The target was a nuclear transport factor 2 family protein from Roseobacteraceae.

Target sequence: MTATLKDVIAEKSRQFEADFAAGDVAALVEGYYTADPVVIGQGIGTFTGPDGASAYFLGAVQDMKTAQLSTTSVQHEGSSAIETGRVVLTPRAGGAGDIHLAYVVVWQNGEDGWKVHMDYFMPAAA

Starting nanobody, numbered sequentially along the chain: QVQLQESGGGLVQPGGSLRLSCAASGTTIIFRAMGWYRQAPGKERELVASIFLSSQIKYAESVEGRFTISRDNVKNTLYLQMNSLKPEDTAMYYCRDQWYESWGQGTQVTVSS

Backbone model:
């Protein structure tokens, strides 16, 4: 049975979640992102390239225990796709409550398969 | 409604120390770009220090090495430890979630003999 793009994204999201929970930033960045990604946090900043993405995620896994990704929509356009979705971050600090974000990511299908090239995240309305 | 309450200012001699606190309610600060700003009389507000996550900390050049920004995620409180204070550090100090544009009342720091 041929996997759909939706199935590929779901598999990549589950691997991202596992790598995040393990604190394995190298695996997370290599497996989820293209070789030259751009990660943008609304009101926070821009993290460019594998080093920028790694710097962001090193901080994130230090403060957060888990990330749970949920896809809202996927628009497939040839070798690219736009995914919208939500992230729930669970802080390591007790009593802090979960953090809700929305995201828009651009997937690219290259030699190593589908990976995220652009990742924009923002606070979600509660 | 996000609410930020600054405290811990006061009168201190040059070379002294103070710790400012910013208690937050209505939002958690753990995944927020938080900052301390200051405004001396007749001057524009300036960024003193900012923090996003444990690994993303920036300082103004004039305070680097003397001030330390931190947060307590359980108490939902932002801190500014101010050491080796100079008369030039005299200002009203404000904490801010960089997402929001409004300012609170601040806490006064006065460094004088």
């Amino acid at each position: 049975m041929t996997a759909t793009l939706k199935d590929v994204i779901a598999e990549k999201s589950r691997q991202f979640e596992a790598d995040f929970a393990a604190g394995d930033v190298a695996a997370l960045v290599e497996g989820y992102y293209t070789a030259d990604p751009v990660v943008i946090g609304q009101g926070i900043g821009t993290f460019t390239g594998p080093d920028g993405a790694s710097a962001y995620f090193l901080g994130a896994v230090q403060d957060m225990k888990t990330a749970q990704l949920s896809t809202t929509s996927v628009q497939h356009e040839g070798s690219s796709a736009i995914e919208t979705g939500r992230v729930v971050l669970t802080p390591r600090a007790g009593g802090a409550g979960d953090i809700h974000l929305a995201y828009v990511v651009v997937w690219q299908n290259g030699e190593d398969g589908w990976k995220v090239h652009m990742d924009y995240f923002m606070p979600a309305a509660a | 409604q996000v609410q930020l309450q600054e405290s811990g200012g006061g009168l201190v001699q040059p070379g002294g120390s103070l710790r400012l606190s910013c208690a937050a309610s209505g939002t958690t600060i753990i995944f927020r770009a938080m900052g301390w700003y200051r405004q001396a009389p007749g001057k524009e507000r300036e960024l003193v220090a900012s923090i996003f996550l444990s690994s993303q900390i920036k300082y103004a050049e004039s305070v680097e090495g003397r001030f330390t920004i931190s947060r307590d995620n359980v108490k939902n409180t932002l801190y500014l430890q101010m050491n080796s204070l100079k008369p030039e550090d005299t200002a009203m100090y404000y904490c801010r979630d960089q997402w929001y544009e409004s300012w609170g009342q601040g806490t006064q720091v006065t460094v004088s003999s």

All structures and binding outcomes here came from prediction, and none was measured.

## Step 1: Gln98

The first mutation put asparagine in place of the binder's Gln98, a CDR3 residue that only grazed target Gly43. It was predicted to be neutral, so the starting design remained the template, the best design so far. Asn98 was just as marginal a contact, which suggested that the amide's length mattered little. Elsewhere, binder Gln56 gained a hydrogen bond to the backbone of target Ala55, and binder Trp99 lost its contact with target Gln42.

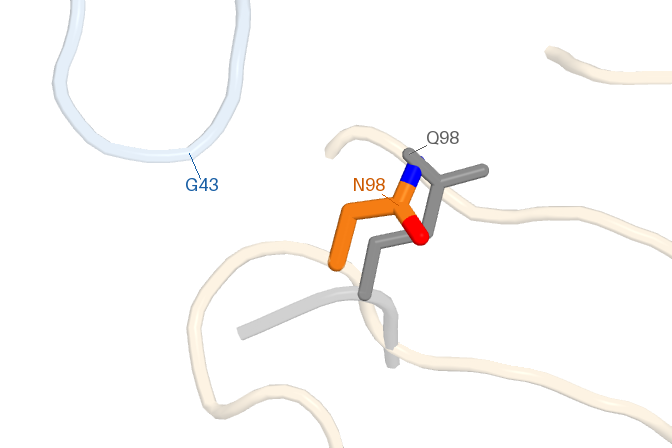
Asparagine (orange) in place of binder Gln98 (gray), with target Gly43 (blue). Dashes in these pictures mark polar contacts in a single prediction; a bond that most other predictions lack is treated as absent in the text.

## Step 2: Trp99

Valine was tried in place of the binder's Trp99, which rested against target Gln42 from CDR3. The calculation disfavored it, and tryptophan stayed. The variant could not be placed reliably on the target. In this template, the smaller side chain may have been unable to replace the contact made by the broad indole ring.

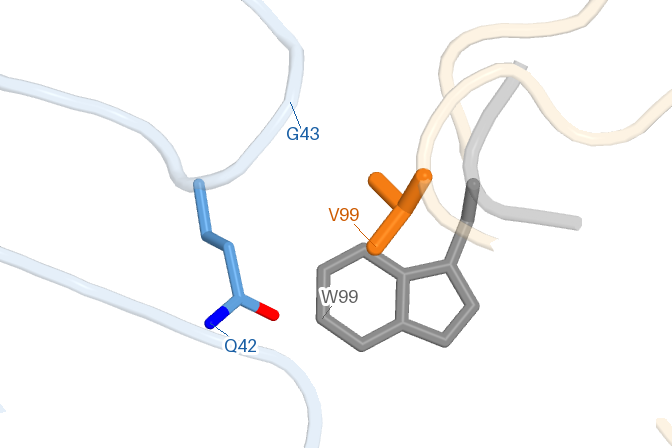
Valine in place of binder Trp99, with target Gln42 and Gly43.

## Step 3: Phe52, Leu53 and Ser54

CDR2 received valine in place of Phe52, arginine in place of Leu53 and glutamine in place of Ser54. Phe52 had touched target Ile44 and Tyr56, Leu53 had lain along the target's helical Tyr56, Gly59, Ala60 and Asp63, and Ser54 had hydrogen-bonded to that aspartate.

The variant came out far behind in the prediction and was dropped. No dependable binding geometry emerged. Disturbing hydrophobic packing and hydrogen bonding together was a plausible cause, but no single mutation could be blamed.

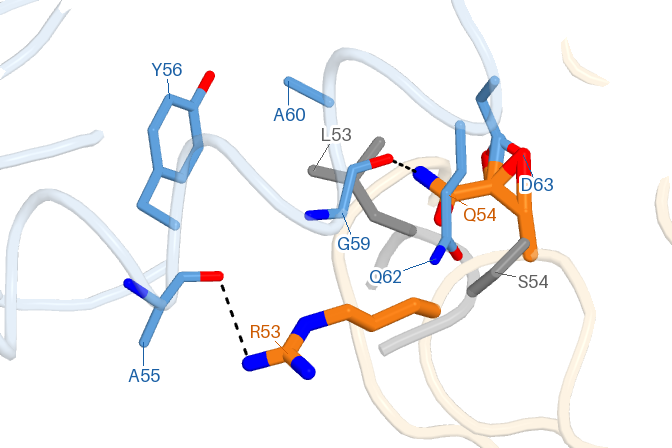
Arginine and glutamine in place of binder Leu53 and Ser54, with target Tyr56, Gly59, Ala60 and Asp63.

## Step 4: Gln56

Phenylalanine went in place of the binder's Gln56, a CDR2 residue in faint contact with target Phe47 and Ala55. The mutation was computed to be favorable and entered the template. The new ring settled against target Phe47 and Tyr56, probably burying these aromatic side chains better than a flexible, polar amide could.

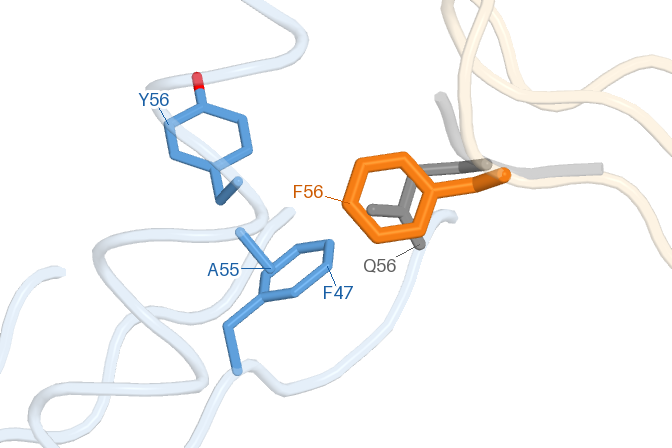
Phenylalanine in place of binder Gln56, with target Phe47, Ala55 and Tyr56.

## Step 5: Ser54

This step put valine in place of the binder's Ser54, which made both backbone and side-chain hydrogen bonds to target Asp63. It was predicted to be strongly deleterious, and serine was retained. The modelled complex was too uncertain to read. Valine has no hydroxyl, so it likely removed a hydrogen bond while setting a branched, nonpolar group beside a carboxylate.

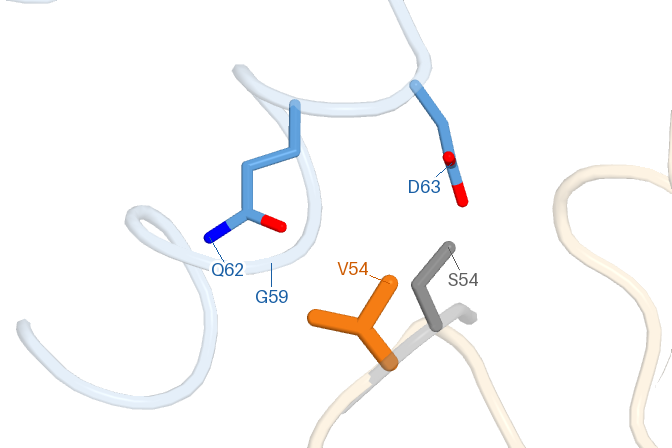
Valine in place of binder Ser54, with target Gly59, Gln62 and Asp63.

## Step 6: Phe52

Tyrosine in place of Phe52 added a hydroxyl to the CDR2 ring that lay against target Ile44 and Tyr56. It came out behind in the prediction and was not kept.

Tyr52 held those contacts and hydrogen-bonded to target Tyr56, but the binder shifted. Its Ile30 left target Pro91 and Ile99, its Phe31 exchanged target Tyr56 for Asp63 and Pro91, and its Phe56 reached target Gly59. Accommodating the hydroxyl seemed to cost more in packing than the new bond returned.

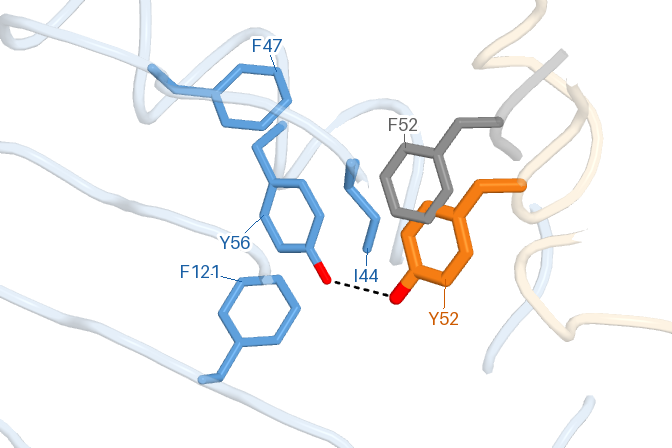
Tyrosine in place of binder Phe52, with target Ile44, Phe47, Tyr56 and Phe121.

## Step 7: Ser55

Threonine was introduced in place of Ser55, a CDR2 residue that scarcely reached target Gly59. The calculation favored it, and it joined Phe56 in the template. Thr55 now sat against that glycine. Having no side chain, glycine leaves the surface of a helix exposed, and the added methyl group probably helped cover it.

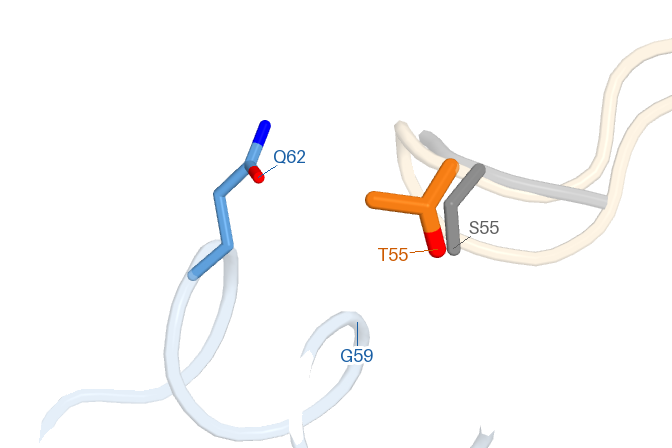
Threonine in place of binder Ser55, with target Gly59 and Gln62.

## Step 8: Ile30, Phe31 and Ser54

The binder took tyrosine in place of Ile30, asparagine in place of Phe31 and arginine in place of Ser54. In CDR1, Ile30 had touched target Met64 and Ala96, while Phe31 had nestled among target Tyr56, Met64, Leu89, Ile99, Leu101 and Phe121. Ser54 had hydrogen-bonded to target Asp63. The combination was computed to be unfavorable and was set aside.

In a shifted complex, Tyr30 touched target Met64, Pro91 and Ala96, and Arg54 kept the backbone hydrogen bond to target Asp63 and formed a salt bridge with it. Asn31 hydrogen-bonded to the backbone of target Ala96 but retained only Ile99 from the hydrophobic pocket. CDR2 packing also rearranged. Vacating the pocket was a likely cost, though it was not tested separately.

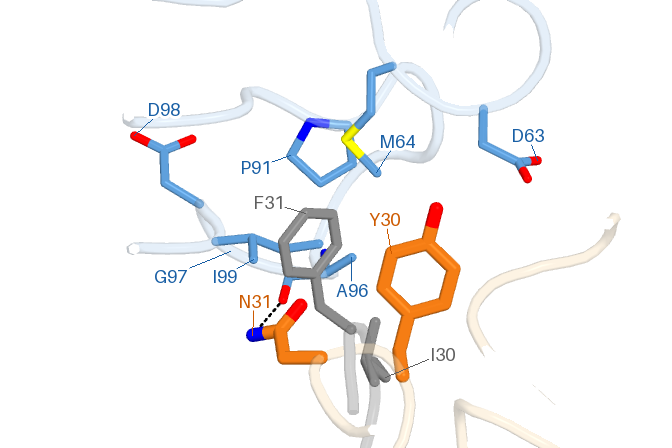
Tyrosine and asparagine in place of binder Ile30 and Phe31, with target Met64, Pro91, Ala96 and Ile99, and the old binder superimposed on the new pose.

## Step 9: Ser54

Tryptophan was tried in place of Ser54, the CDR2 hydrogen-bonding partner of target Asp63. The calculation strongly disfavored it, leaving the template unchanged. No trustworthy placement was found. The rigid indole probably could not reproduce serine's bonding to the carboxylate, whereas arginine, though also large, had offered flexibility and a complementary charge.

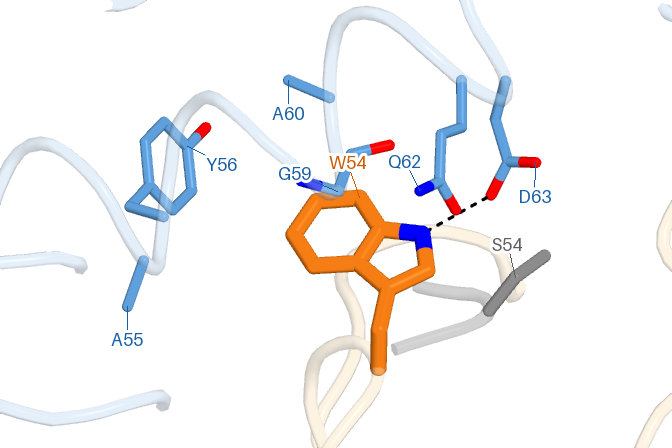
Tryptophan in place of binder Ser54, with target Gly59, Gln62 and Asp63.

## Step 10: Phe31

Tyrosine went in place of the binder's Phe31, in the pocket formed by target Tyr56, Met64, Leu89, Ile99, Leu101 and Phe121. It was predicted to be deleterious and was not adopted. Tyr31 traded packing against target Tyr56 for a hydrogen bond to it and kept the other contacts. Here the bond may not have repaid the lost packing and the burial of a hydroxyl.

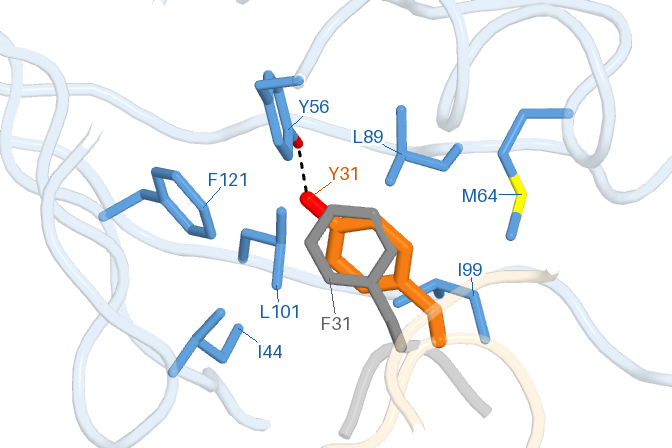
Tyrosine in place of binder Phe31, with target Tyr56, Met64, Leu89, Ile99, Leu101 and Phe121.

## Step 11: Ile30, Phe52 and Phe56

Three binder side chains shrank, with valine in place of Ile30, glycine in place of Phe52 and leucine in place of Phe56. Ile30 had met target Met64 and Ala96, and the two rings together had covered target Ile44, Phe47, Ala55 and Tyr56.

The variant fell far behind in the prediction and was discarded. Its position on the target was unresolved. Removing the whole side chain at 52 was the most drastic chemical change, but its share of the loss remained unknown.

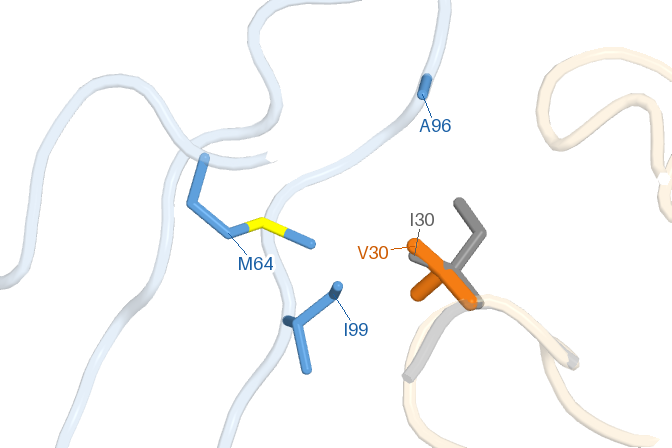
Valine in place of binder Ile30, with target Met64, Ala96 and Ile99, and the variant superimposed on the earlier pose.

## Step 12: Ile30

Serine was put in place of Ile30, the CDR1 neighbor of target Met64 and Ala96. The change was predicted to be neutral, and the template kept isoleucine. Ser30 only brushed target Met64, Pro91 and Ile99, suggesting that hydrophobic packing from this position contributed little.

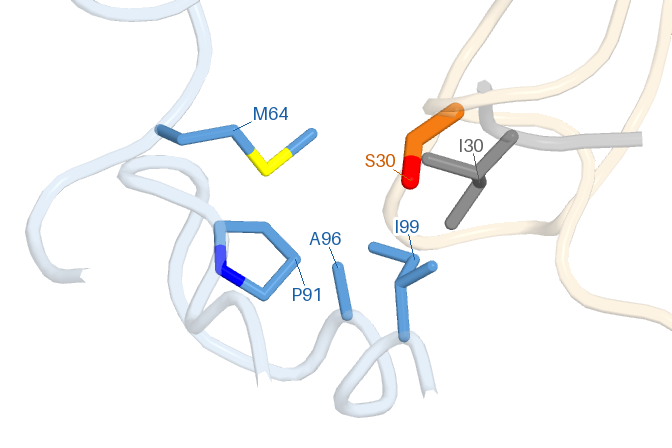
Serine in place of binder Ile30, with target Met64, Pro91, Ala96 and Ile99.

## Step 13: Phe52

Asparagine in place of the binder's Phe52 exchanged the ring spanning target Ile44, Phe47 and Tyr56 for an amide. This was computed to be highly unfavorable, and phenylalanine stayed. The prediction gave no credible complex. A short, polar side chain presumably could not cover this hydrophobic patch, while tyrosine, which kept the ring, had cost less.

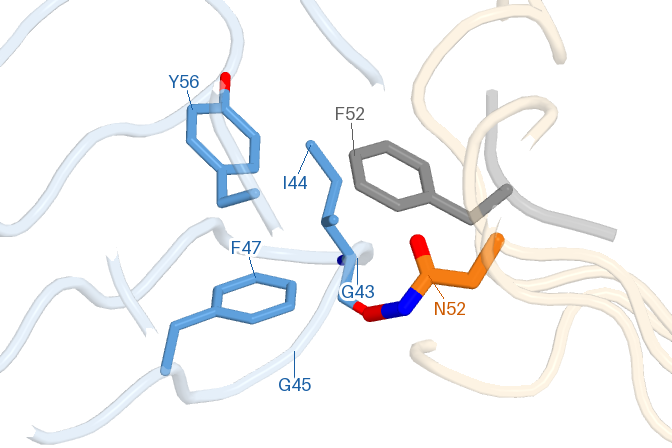
Asparagine in place of binder Phe52, with target Ile44, Phe47 and Tyr56.

## Step 14: Arg32, Gln98 and Trp99

This step combined aspartate in place of Arg32 in CDR1 with asparagine in place of Gln98 and valine in place of Trp99 in CDR3. Arg32 had made no consistent target contact, Gln98 had skimmed target Gly43, and Trp99 had leaned on target Gln42 and Gly43. The variant came out far ahead in the prediction, and all three mutations entered the template.

Val99 now packed against target Ile44 and Pro123, nonpolar partners suited to a compact aliphatic side chain. Asp32 still had no stable partner, and Asn98 stayed marginal. Earlier, Asn98 alone had been neutral and Val99 alone disfavored, so the gain apparently depended on Asp32, on the combination, or on the CDR2 mutations acquired since. The contacts did not settle which.

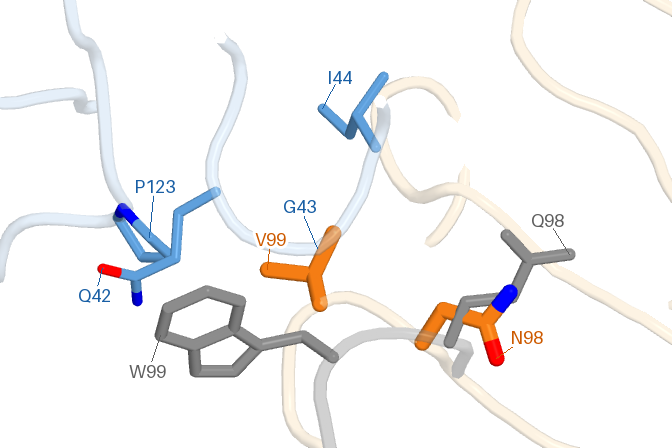
Asparagine and valine in place of binder Gln98 and Trp99, with target Gln42, Gly43, Ile44 and Pro123, and the old binder superimposed on the new pose.

## Step 15: Phe31

Tyrosine in place of Phe31 was tried on the new template, where the ring still sat among target Tyr56, Met64, Leu89, Ile99, Leu101 and Phe121. This time it was predicted to be neutral, and phenylalanine was kept. Tyr31 hydrogen-bonded to target Tyr56 without giving up its packing there, which may explain why the penalty of step 10 did not recur.

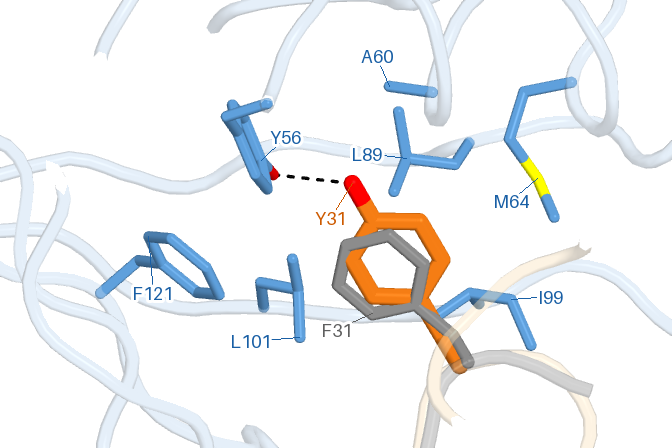
Tyrosine in place of binder Phe31, with target Tyr56, Ala60, Met64, Leu89, Ile99, Leu101 and Phe121.

## Step 16: Phe56

Leucine went in place of the binder's Phe56, which contacted target Phe47, Ala55 and Tyr56. It came out level in the prediction, so the template stood. Leu56 kept only target Phe47, while binder Leu53 picked up target Tyr56. With that compensation, an aliphatic side chain seemed to serve as well as a ring.

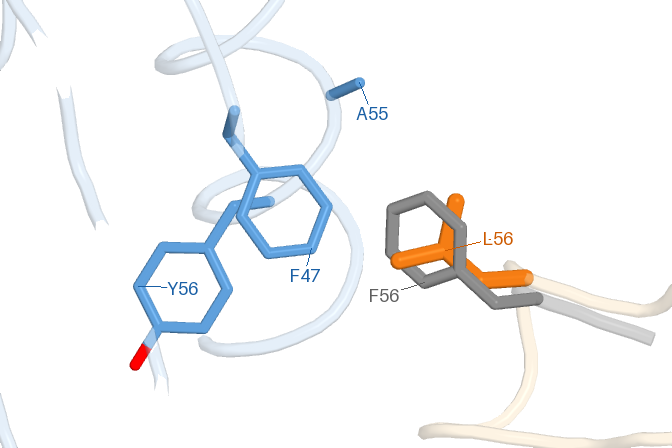
Leucine in place of binder Phe56, with target Phe47, Ala55 and Tyr56.

## Step 17: Thr28, Ile30 and Leu53

The binder received asparagine in place of Thr28, phenylalanine in place of Ile30 and arginine in place of Leu53. Thr28 had touched target Ile99, Ile30 had met target Met64, Pro91 and Ile99, and Leu53 had covered target Gly59, Ala60 and Asp63.

The set was heavily disfavored by the calculation and was not carried forward. No reliable contacts could be assigned. Arg53 had also featured in the large loss of step 3, hinting that a long, charged side chain fitted poorly against the helix, but it was never tested alone.

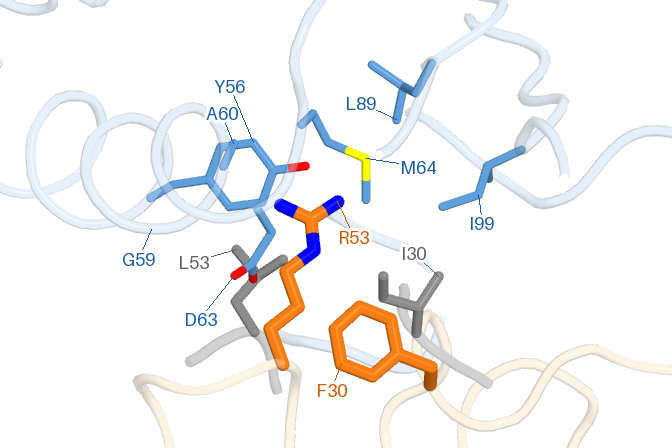
Phenylalanine and arginine in place of binder Ile30 and Leu53, with target Gly59, Ala60, Asp63, Met64 and Ile99.

## The resulting design and what the predictions favored

The best design was the template from step 14: QVQLQESGGGLVQPGGSLRLSCAASGTTIIFDAMGWYRQAPGKERELVASIFLSTFIKYAESVEGRFTISRDNVKNTLYLQMNSLKPEDTAMYYCRDNVYESWGQGTQVTVSS

It carried Asp32, Thr55, Phe56, Asn98 and Val99, had a confidently modelled interface, and came out far ahead of the starting nanobody in the prediction.

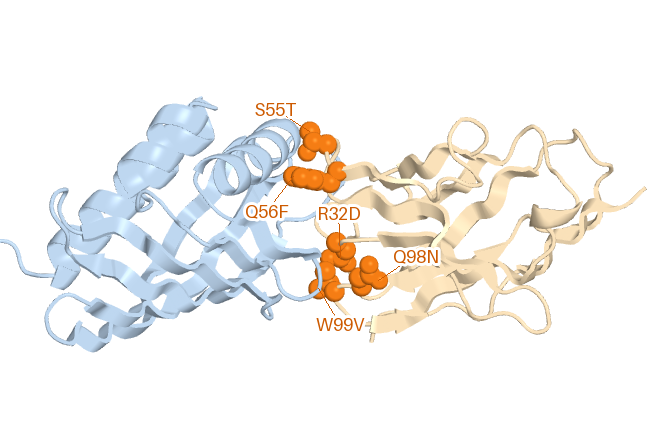
The final complex, with the target pale blue, the binder pale orange and side chains that differ from the start as orange spheres.

The predictions favored a largely hydrophobic interface built on binder Phe31 and Phe52. Phe31 filled the pocket around target Met64, Leu89 and Phe121, where tyrosine was neutral at best. Phe52 covered target Ile44, Phe47 and Tyr56, and every variant replacing it fell behind. The polar anchor was target Asp63, which hydrogen-bonded to binder Ser54 and formed a salt bridge with the binder's framework Arg71, a residue never varied.

Around this core, the calculation favored threonine at binder position 55 over target Gly59, and phenylalanine or leucine at 56 against target Phe47. Keeping Leu53 on the helix was supported only by combined mutations, and Val99 was favored only alongside Asp32 and Asn98. Positions 30 and 98 tolerated smaller polar residues. The predictions argued most clearly against losing the ring at 52, putting a hydrophobic side chain at 54, and buying a hydrogen bond at the expense of existing packing.